The target was a rhodanese-related sulfurtransferase from Pedobacter, possibly a single domain of it.

Target sequence: MEILKWLTDWYKSNCDGDWEHSYGIKINTLDNPGWFVGIDLVDTKKDGKIINIKVDNTDDDWYSIKSEGSVFEGYGDSSKLPLLISKFKEFVESSNVQVLK

Starting antibody Fv, with VH and VL each numbered sequentially: VH: DVQLQESGPSLVKPSQTLSLTCSVTGDSDDNDRWSWIRKFPGNRLEYMGFVMFFGAAQYNPSLKSRISITRDTSKNQYYLDLNSVTTEDTATYYCANDDDFYWGQGTLVTVSA VL: DIVLTQSPATLSVTPGNSVSLSCRASQSVRRYSHWYQQKSHESPRLLIKYGNQLGSGIPSRFSGSGSGTDFTLSINSVETEDFGMYFCQQSNILPATFGGGTKLEIK

The two are predicted to dock like this:
């Protein structure tokens, strides 16, 4: 899985003997249903970087991405886990991040 | 500058459904998590769950069989329904914004025969 | 559920002295710990979010430290308006959970 390997490599690149003891990655399911992806940005290259994107098409086609600088938080419907991780990849690899509200 | 205000009955009989409304005023982010939290006699706080504008919701596993948290974005309100209450559900109920850490004033709900 | 144990349960202090309140989690909550003050008949007021970030409008005499399982709220030079209940919270693992509280009272 290309996106999972990318996430694994990103995680590994941030492990320095210290970061991984306080920070990390969280992937959970939601009750409505859906996915949550939380990724700590503290002491990474994206520490302090802002993003706010929301897409609400239908009850079965929606996602949102938010960071106020210290954590990337993605929420999406039950099909969106790969998309949420892909949005994190875009966020990490972009020098300019659009703020949508 | 978000304000939250709880409303609903202060007395509910056992086995009924406790229904509360949170009215939200002021500027808010559609990506915020809108939660219910209750405080029991004796100062124990319990997080009940949240809902987001887009319908994302997550509940405390201890309450999943009895709880529903819903919203009406056109009214800027969200709701708590807790089914099959007992006297152990007597508490002060707060609505809250988990992203900005604002809390409502709280409303005491007593469950009594 | 993650259990948060606050100590001490009650802390008596003379105004002007400094205090530290402890919160210990049963497993790591990383940096997702928060501190609240609650005075009688009021709703909780955020003091510290995400371990060490000062809440809006909170005096700088309040500070937070720690991550993982051990967290501390420090109040430098306690003032009379600081007396009341203090709760820690974790939001790393659902359900979010709260400590049992520390009562700060005048000595």
């Amino acid at each position: 899985m290309e996106i999972l390997k990318w996430l694994t490599d990103w995680y590994k690149s941030n492990c320095d003997g210290d970061w991984e003891h306080s920070y990390g990655i969280k992937i959970n399911t939601l009750d409505n249903p859906g996915w949550f992806v939380g990724i700590d940005l503290v002491d990474t290259k994206k520490d302090g970087k802002i993003i706010n994107i929301k897409v609400d098409n239908t009850d079965d086609d929606w996602y949102s991405i938010k960071s106020e600088g210290s954590v990337f938080e993605g929420y999406g419907d039950s099909s969106k886990l790969p998309l949420l991780i892909s949005k994190f990849k875009e966020f990490v690899e972009s020098s300019n991040v659009q703020v949508l509200k | 500058d978000v304000q939250l205000q709880e409303s609903g009955p202060s007395l509910v009989k056992p086995s009924q459904t406790l229904s509360l409304t949170c009215s939200v005023t002021g500027d808010s982010d559609d990506n915020d998590r809108w939660s219910w939290i209750r405080k029991f006699p004796g100062n124990r706080l319990e997080y009940m769950g949240f809902v987001m504008f887009f319908g994302a919701a997550q509940y405390n596993p201890s309450l999943k069989s009895r709880i529903s948290i819903t919203r009406d974005t056109s009214k800027n309100q969200y709701y708590l329904d807790l089914n099959s209450v007992t006297t152990e559900d007597t508490a002060t109920y707060y609505c809250a914004n988990d992203d900005d850490f604002y809390w409502g004033q709280g409303t005491l709900v007593t469950v009594s025969a | 559920d993650i259990v948060l144990t606050q100590s001490p349960a009650t802390l008596s202090v003379t105004p002007g002295n400094s205090v530290s309140l402890s919160c210990r989690a049963s497993q790591s909550v990383r940096r997702y710990s928060h501190w609240y003050q609650q005075k009688s008949h009021e709703s909780p007021r955020l003091l510290i979010k995400y371990g060490n970030q000062l809440g809006s409008g909170i005096p700088s005499r309040f500070s937070g430290s720690g991550s993982g399982t051990d967290f501390t709220l420090s109040i430098n030079s306690v003032e009379t308006e600081d007396f009341g209940m203090y709760f820690c919270q974790q939001s790393n693992i659902l359900p979010a959970t709260f400590g049992g509280g520390t009562k700060l009272e005048i000595k």

Every structure here, and every verdict on whether a mutation strengthened, weakened or maintained binding, was computed rather than measured.

Round 1 changed VH alanine 57 to proline in CDR-H2. The alanine hydrogen-bonded through its backbone to the target's Asp31 and Asn32 and packed against Asn32. The calculation strongly disfavored the mutation, and no reliable binding pose emerged. Proline lacks an amide hydrogen and restricts the main chain, which probably disrupted that pairing.

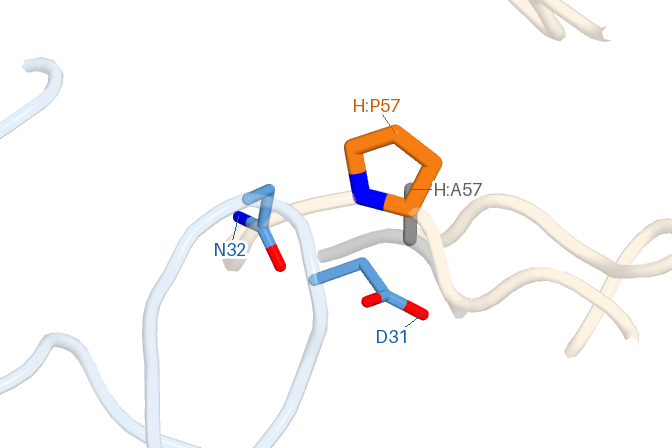
VH alanine 57 to proline, overlaid on the earlier pose by target Asp31 and Asn32, with the old side chain gray, the new one orange and target residues blue. Only one of the repeated predictions is pictured each time, with dashes for its possible hydrogen bonds; the text goes by what most predictions agree on, which may be fewer bonds.

Round 2 mutated the same backbone-bonded residue, VH alanine 57 to lysine. This was favored and became the working design. Lysine kept the backbone bonds and added packing against target Asp31, whose negative charge may also suit a positive neighbor.

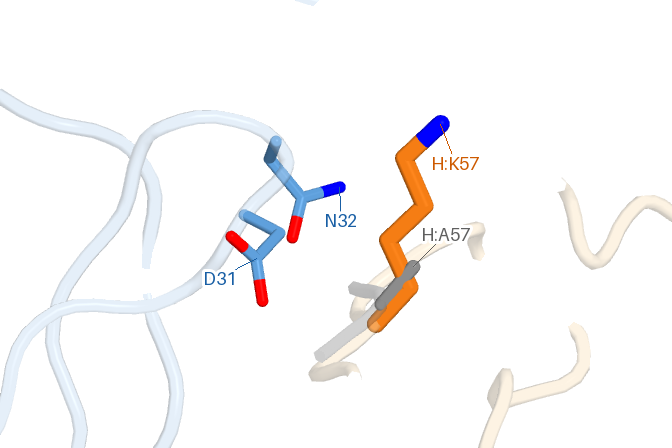
VH alanine 57 to lysine, with target Asp31 and Asn32.

Round 3 combined VL arginine 31 to methionine with VL tyrosine 32 to histidine in CDR-L1. The arginine touched target Tyr23, salt-bridged to Asp40 and hydrogen-bonded to Ser70, while the tyrosine bonded to and packed on Asp40. Strongly favored by the calculation, the pair entered the working design. Methionine lay against target Ser22 and Tyr23 and made a backbone hydrogen bond with Ser22. Histidine kept the Asp40 contacts and reached Val71. Elsewhere, VL Tyr50 met target Ser70, VH Arg33 packed on target Tyr75, and VH Asn31 bonded to the backbone of target Ile53. A closer overall fit apparently outweighed the salt bridges to Asp40 lost by both VL Arg31 and VL Arg30.

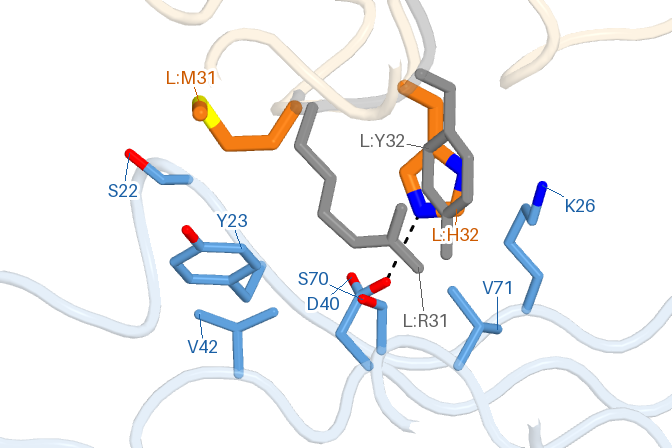
VL arginine 31 to methionine and tyrosine 32 to histidine, near target Ser22, Tyr23, Asp40 and Val71.

Round 4 tried VH lysine 57 to proline, replacing a residue that packed on and backbone-bonded to target Asp31 and Asn32. It was heavily disfavored, again leaving the model without a convincing pose. The likely cause was once more the proline backbone.

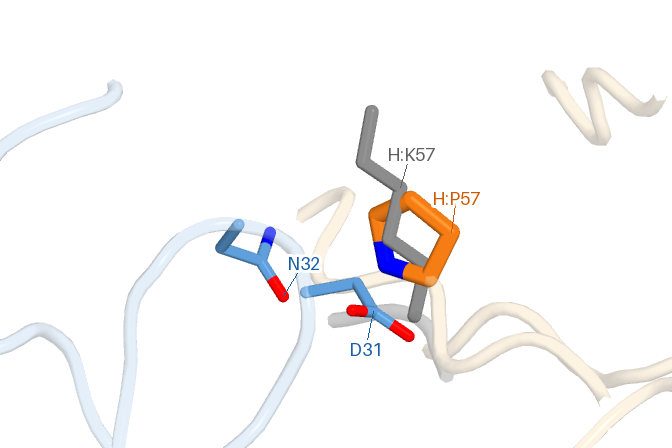
VH lysine 57 to proline, overlaid on the earlier pose by target Asp31 and Asn32.

Round 5 paired VH arginine 33 to leucine in CDR-H1 with VH alanine 56 to glycine in CDR-H2. The arginine hydrogen-bonded to and packed on target Tyr75, and the alanine rested on Trp62 and Tyr75. The calculation disfavored the pair. Leucine retained only the packing, and glycine scarcely reached the target, so either loss could have loosened the hold on this aromatic patch.

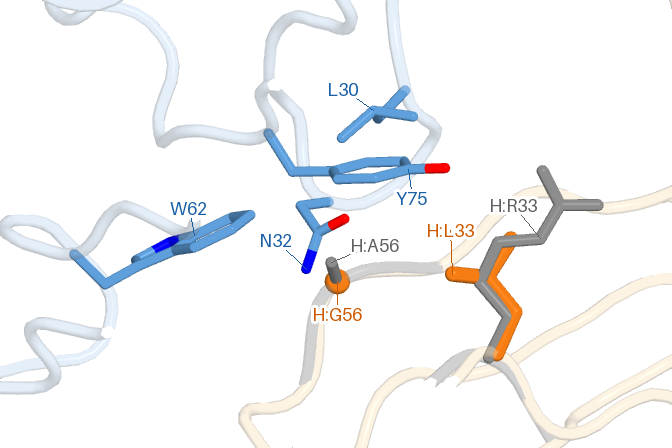
VH arginine 33 to leucine and alanine 56 to glycine, near target Trp62 and Tyr75.

Round 6 made VH aspartate 99 to lysine in CDR-H3 and VL arginine 30 to threonine. The aspartate salt-bridged to target Lys66 but sat near the like-charged Glu68 and Glu73; the arginine lay along target Ser22, Tyr23 and Gly24. This variant was disfavored. The new lysine packed on Glu68 without the Lys66 bridge, and threonine, perhaps too short, only grazed Ser22 and Tyr23.

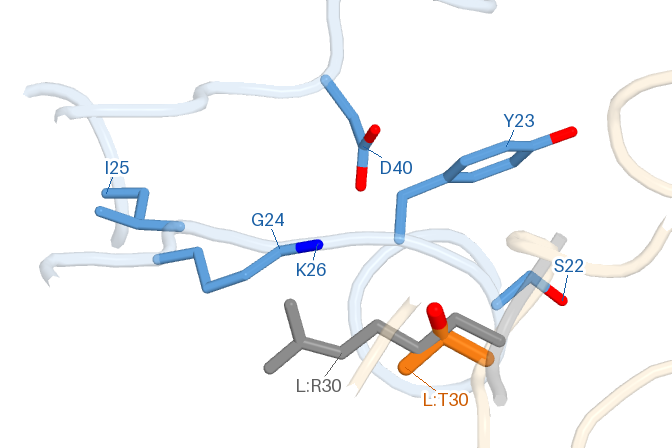
VL arginine 30 to threonine, near target Ser22, Tyr23 and Gly24.

Round 7 changed only VH arginine 33 to lysine, at the contact with target Tyr75. The calculation was indifferent, and arginine stayed. Lysine preserved the hydrogen bond and packing, suggesting that either long, basic side chain could serve. Its added salt bridge to target Glu73 brought no evident benefit.

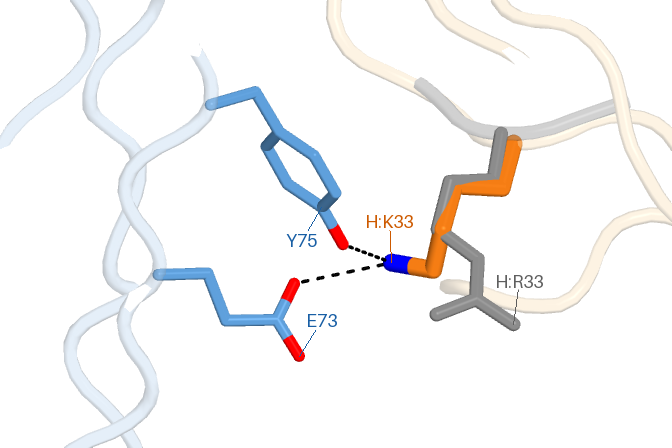
VH arginine 33 to lysine, with target Glu73 and Tyr75.

Round 8 introduced VH aspartate 29 to glutamate and VL arginine 30 to phenylalanine. The aspartate bonded to target Asn52 and salt-bridged to Lys66, while the arginine covered target Ser22 through Gly24. Neither favored nor disfavored, the pair was set aside. Glutamate bridged to target Lys54 instead, phenylalanine covered His21 through Tyr23, and VH Asn31 lost its bond to target Ile53. These exchanges may have roughly balanced.

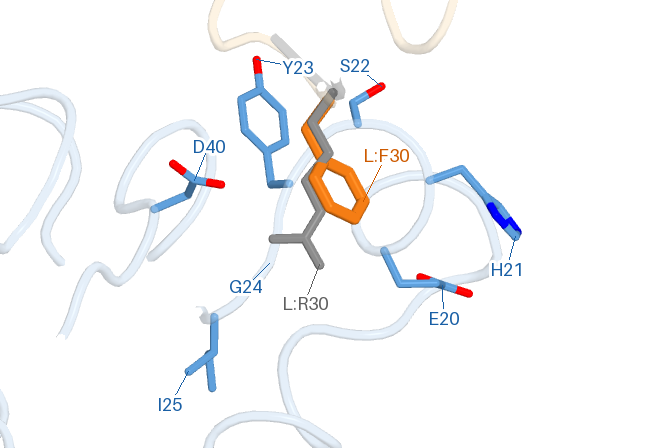
VL arginine 30 to phenylalanine, near target His21, Ser22 and Tyr23.

Round 9 tested VH arginine 33 to histidine with VH alanine 56 to valine. Both original residues touched target Tyr75, and the alanine also met Trp62. The calculation came down strongly against them. Histidine kept the Tyr75 hydrogen bond but not the packing, while valine additionally reached target Leu30. Despite some gains elsewhere, VH Phe50 left target Tyr75 and VH Asp29 lost its bridge to target Lys66. The branched valine may have crowded the patch, or histidine may have covered it poorly.

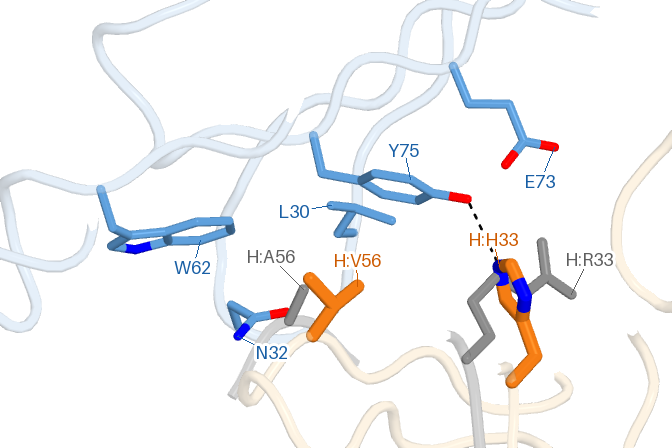
VH arginine 33 to histidine and alanine 56 to valine, near target Leu30, Trp62 and Tyr75.

Round 10 brought VL arginine 30 to lysine and VL histidine 32 to lysine. The arginine packed on target Ser22 through Gly24, and the histidine bonded to Asp40 while resting on it and Val71. The result was disfavored. VL Lys30 bonded to the backbone of target Tyr23 and VL Lys32 salt-bridged to target Asp40, but the ring's packing vanished, along with the three outlying contacts gained in round 3. Fit seemed to matter more here than charge pairing.

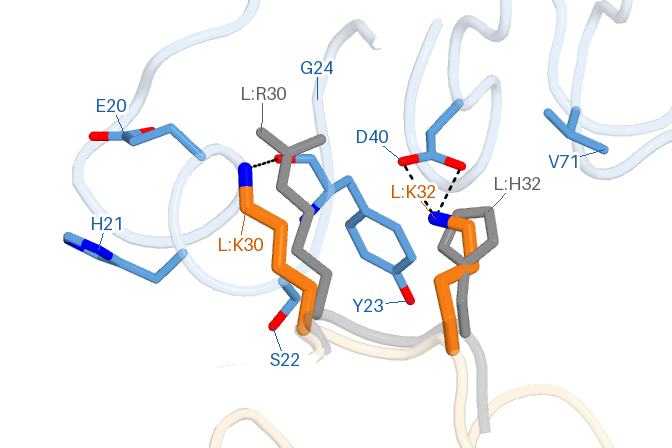
VL arginine 30 to lysine and histidine 32 to lysine, near target Tyr23, Asp40 and Val71.

Round 11 joined VH lysine 57 to glutamine with VL glutamine 53 to leucine in CDR-L2. The lysine engaged target Asp31 and Asn32, and the VL glutamine hydrogen-bonded to target Ser70. The calculation strongly disfavored this combination. VH Gln57 kept the backbone bonds but no longer packed on target Asp31. Leucine could not hydrogen-bond to Ser70, and VL Tyr50 lost touch with that serine too. Both sites plausibly contributed.

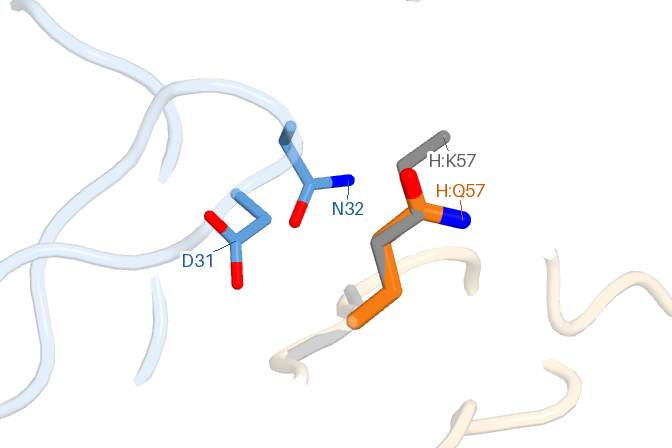
VH lysine 57 to glutamine, with target Asp31 and Asn32.

Round 12 combined VH alanine 56 to glycine with VH aspartate 99 to asparagine. The alanine packed on target Trp62 and Tyr75, and the aspartate bridged to Lys66 near Glu68 and Glu73. The calculation showed no preference, so the working design stood. Both replacements made only faint contact. Relief from charge repulsion may have offset the lost bridge and packing.

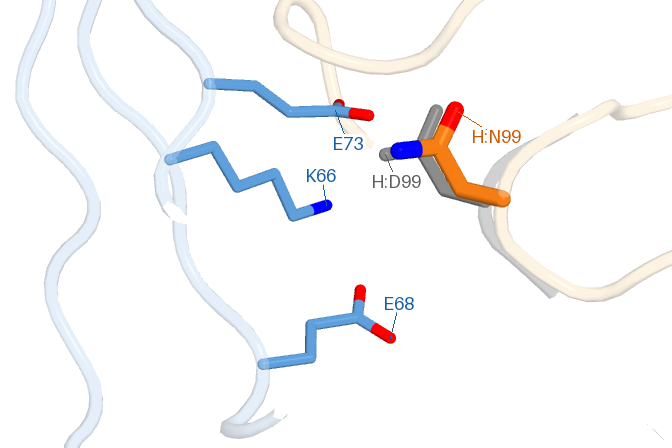
VH aspartate 99 to asparagine, near target Lys66, Glu68 and Glu73.

Round 13 changed VL tyrosine 50 to glutamate in CDR-L2, where the ring lay on target Ser70 and Val71. The mutation was disfavored. Glutamate found no stable partner, and VL His32 lost its packing on target Asp40 and Val71. The ring probably both covered this surface and supported its neighbor.

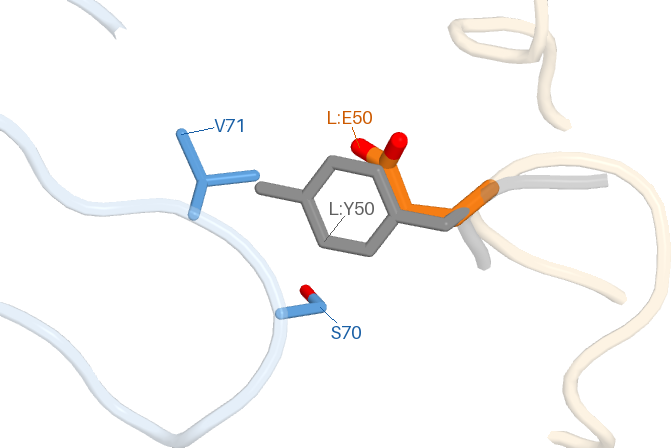
VL tyrosine 50 to glutamate, with target Ser70 and Val71.

Round 14 tried VH tyrosine 59 to histidine in CDR-H2. The tyrosine packed on target Asp31 and bonded to it through the backbone. The calculation judged this a draw, and tyrosine was retained. Histidine kept the backbone bond and traded packing for another hydrogen bond, apparently an even exchange.

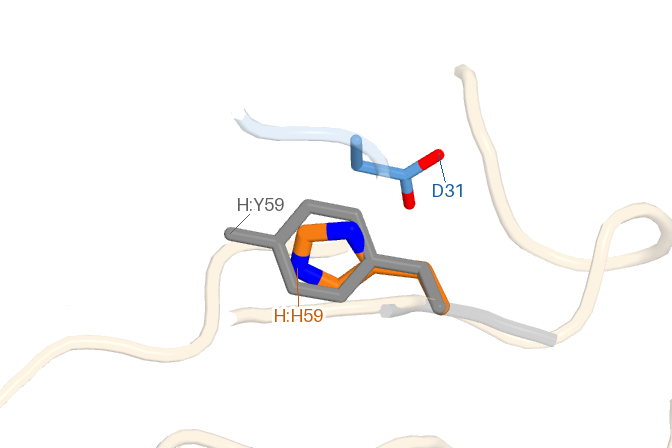
VH tyrosine 59 to histidine, with target Asp31.

Round 15 paired VH aspartate 99 to asparagine with VL arginine 30 to leucine. The aspartate bridged to target Lys66 beside two glutamates, and the arginine packed on target Ser22 through Gly24. The calculation favored the pair, and both joined the working design. Asparagine only brushed Lys66, Glu68 and Glu73, while leucine kept the packing on Ser22 and Tyr23. Since contacts were lost overall, reduced repulsion or a nonpolar cover for Tyr23 might explain the gain, but neither mutation was tested alone.

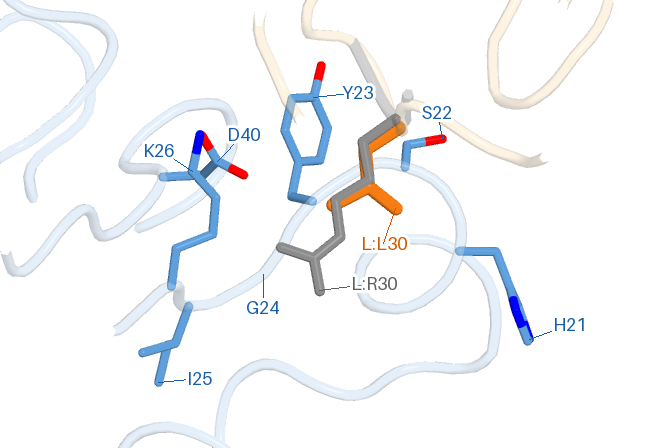
VL arginine 30 to leucine, near target Ser22, Tyr23 and Gly24.

Round 16 made VH asparagine 31 to serine and VL leucine 30 to phenylalanine. The asparagine hydrogen-bonded to target Asn52, Ser64 and the Ile53 backbone and packed on Lys66; the leucine lay on target Ser22 and Tyr23. These mutations were disfavored. Phenylalanine touched the same residues as leucine, whereas serine merely rested on target Lys54, making the lost hydrogen bonds the likelier cause.

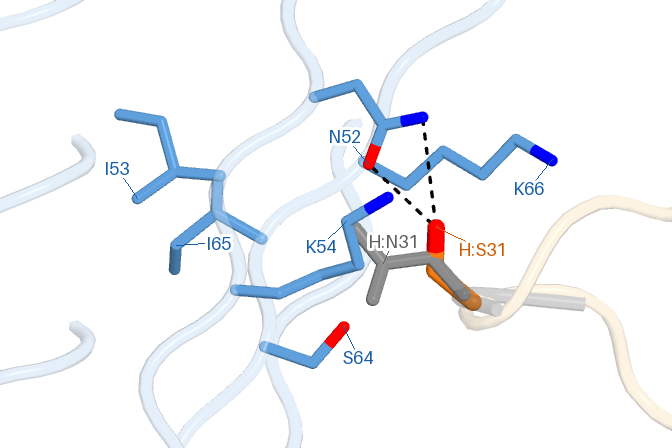
VH asparagine 31 to serine, near target Asn52, Ile53, Lys54, Ser64 and Lys66.

Round 17 tested VH aspartate 32 to arginine with VL methionine 31 to phenylalanine. The aspartate bridged to target Lys66 near Glu68, and the methionine packed on target Ser22 and Tyr23, bonding to the Ser22 backbone. The pair was neutral in the calculation and was not kept. Arginine placed like charge beside Lys66, while phenylalanine preserved the backbone bond and spread across target Tyr23, Asp40, Val42, Ser70 and Val71. Broader packing may have compensated for poorer electrostatics.

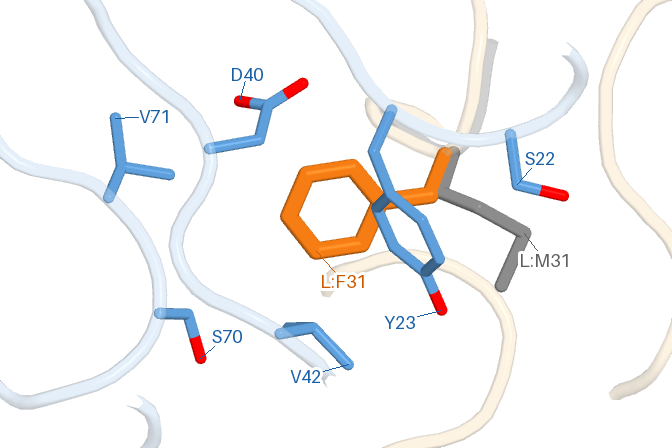
VL methionine 31 to phenylalanine, near target Ser22, Tyr23, Asp40, Val42, Ser70 and Val71.

Round 18 combined VH arginine 33 to alanine with VL serine 91 to glycine in CDR-L3. The arginine held target Tyr75, and the serine's backbone bonded to target Lys26. The calculation disfavored the change. Glycine maintained the Lys26 bond, but alanine made no lasting contact, so releasing Tyr75 was the more probable cost.

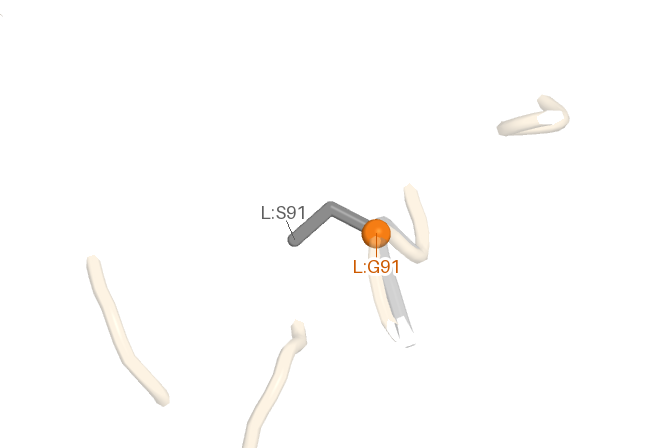
Close-up of VL serine 91 to glycine, with no target residue near enough to draw.

The best design was that of round 15, strongly favored over the start and with a confidently predicted interface. It carried VH Lys57 and Asn99 and VL Leu30, Met31 and His32.

Final sequence: VH: DVQLQESGPSLVKPSQTLSLTCSVTGDSDDNDRWSWIRKFPGNRLEYMGFVMFFGAKQYNPSLKSRISITRDTSKNQYYLDLNSVTTEDTATYYCANDNDFYWGQGTLVTVSA VL: DIVLTQSPATLSVTPGNSVSLSCRASQSVLMHSHWYQQKSHESPRLLIKYGNQLGSGIPSRFSGSGSGTDFTLSINSVETEDFGMYFCQQSNILPATFGGGTKLEIK

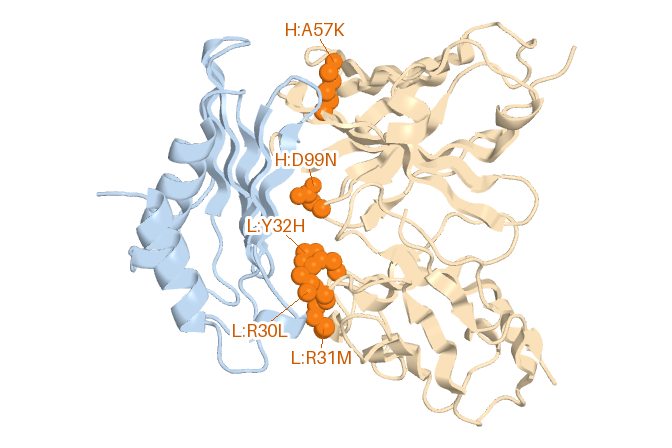
The whole final complex, with the target pale blue, the antibody pale orange and the mutated side chains as orange spheres.

In VH, the predictions favored backbone pairing with the target's Asp31–Asn32 loop, with lysine at position 57 and never proline. They favored a long, basic residue at 33 against target Tyr75 and a small one at 56 beside target Trp62. Asparagine suited position 31 among the target's Asn52, Ile53 and Ser64, flanked by acidic residues facing its Lys54 and Lys66. At 99, amid mixed charges, the best design used a neutral amide.

In VL, the predictions favored nonpolar residues at 30 and 31 over target Ser22 and Tyr23, and histidine at 32 against target Asp40. Near target Ser70 and Val71, they favored keeping the ring at 50 and probably the hydrogen-bonding glutamine at 53. They argued against trading close packing for a salt bridge, and against shortening side chains that held target Tyr75 or supported several hydrogen bonds.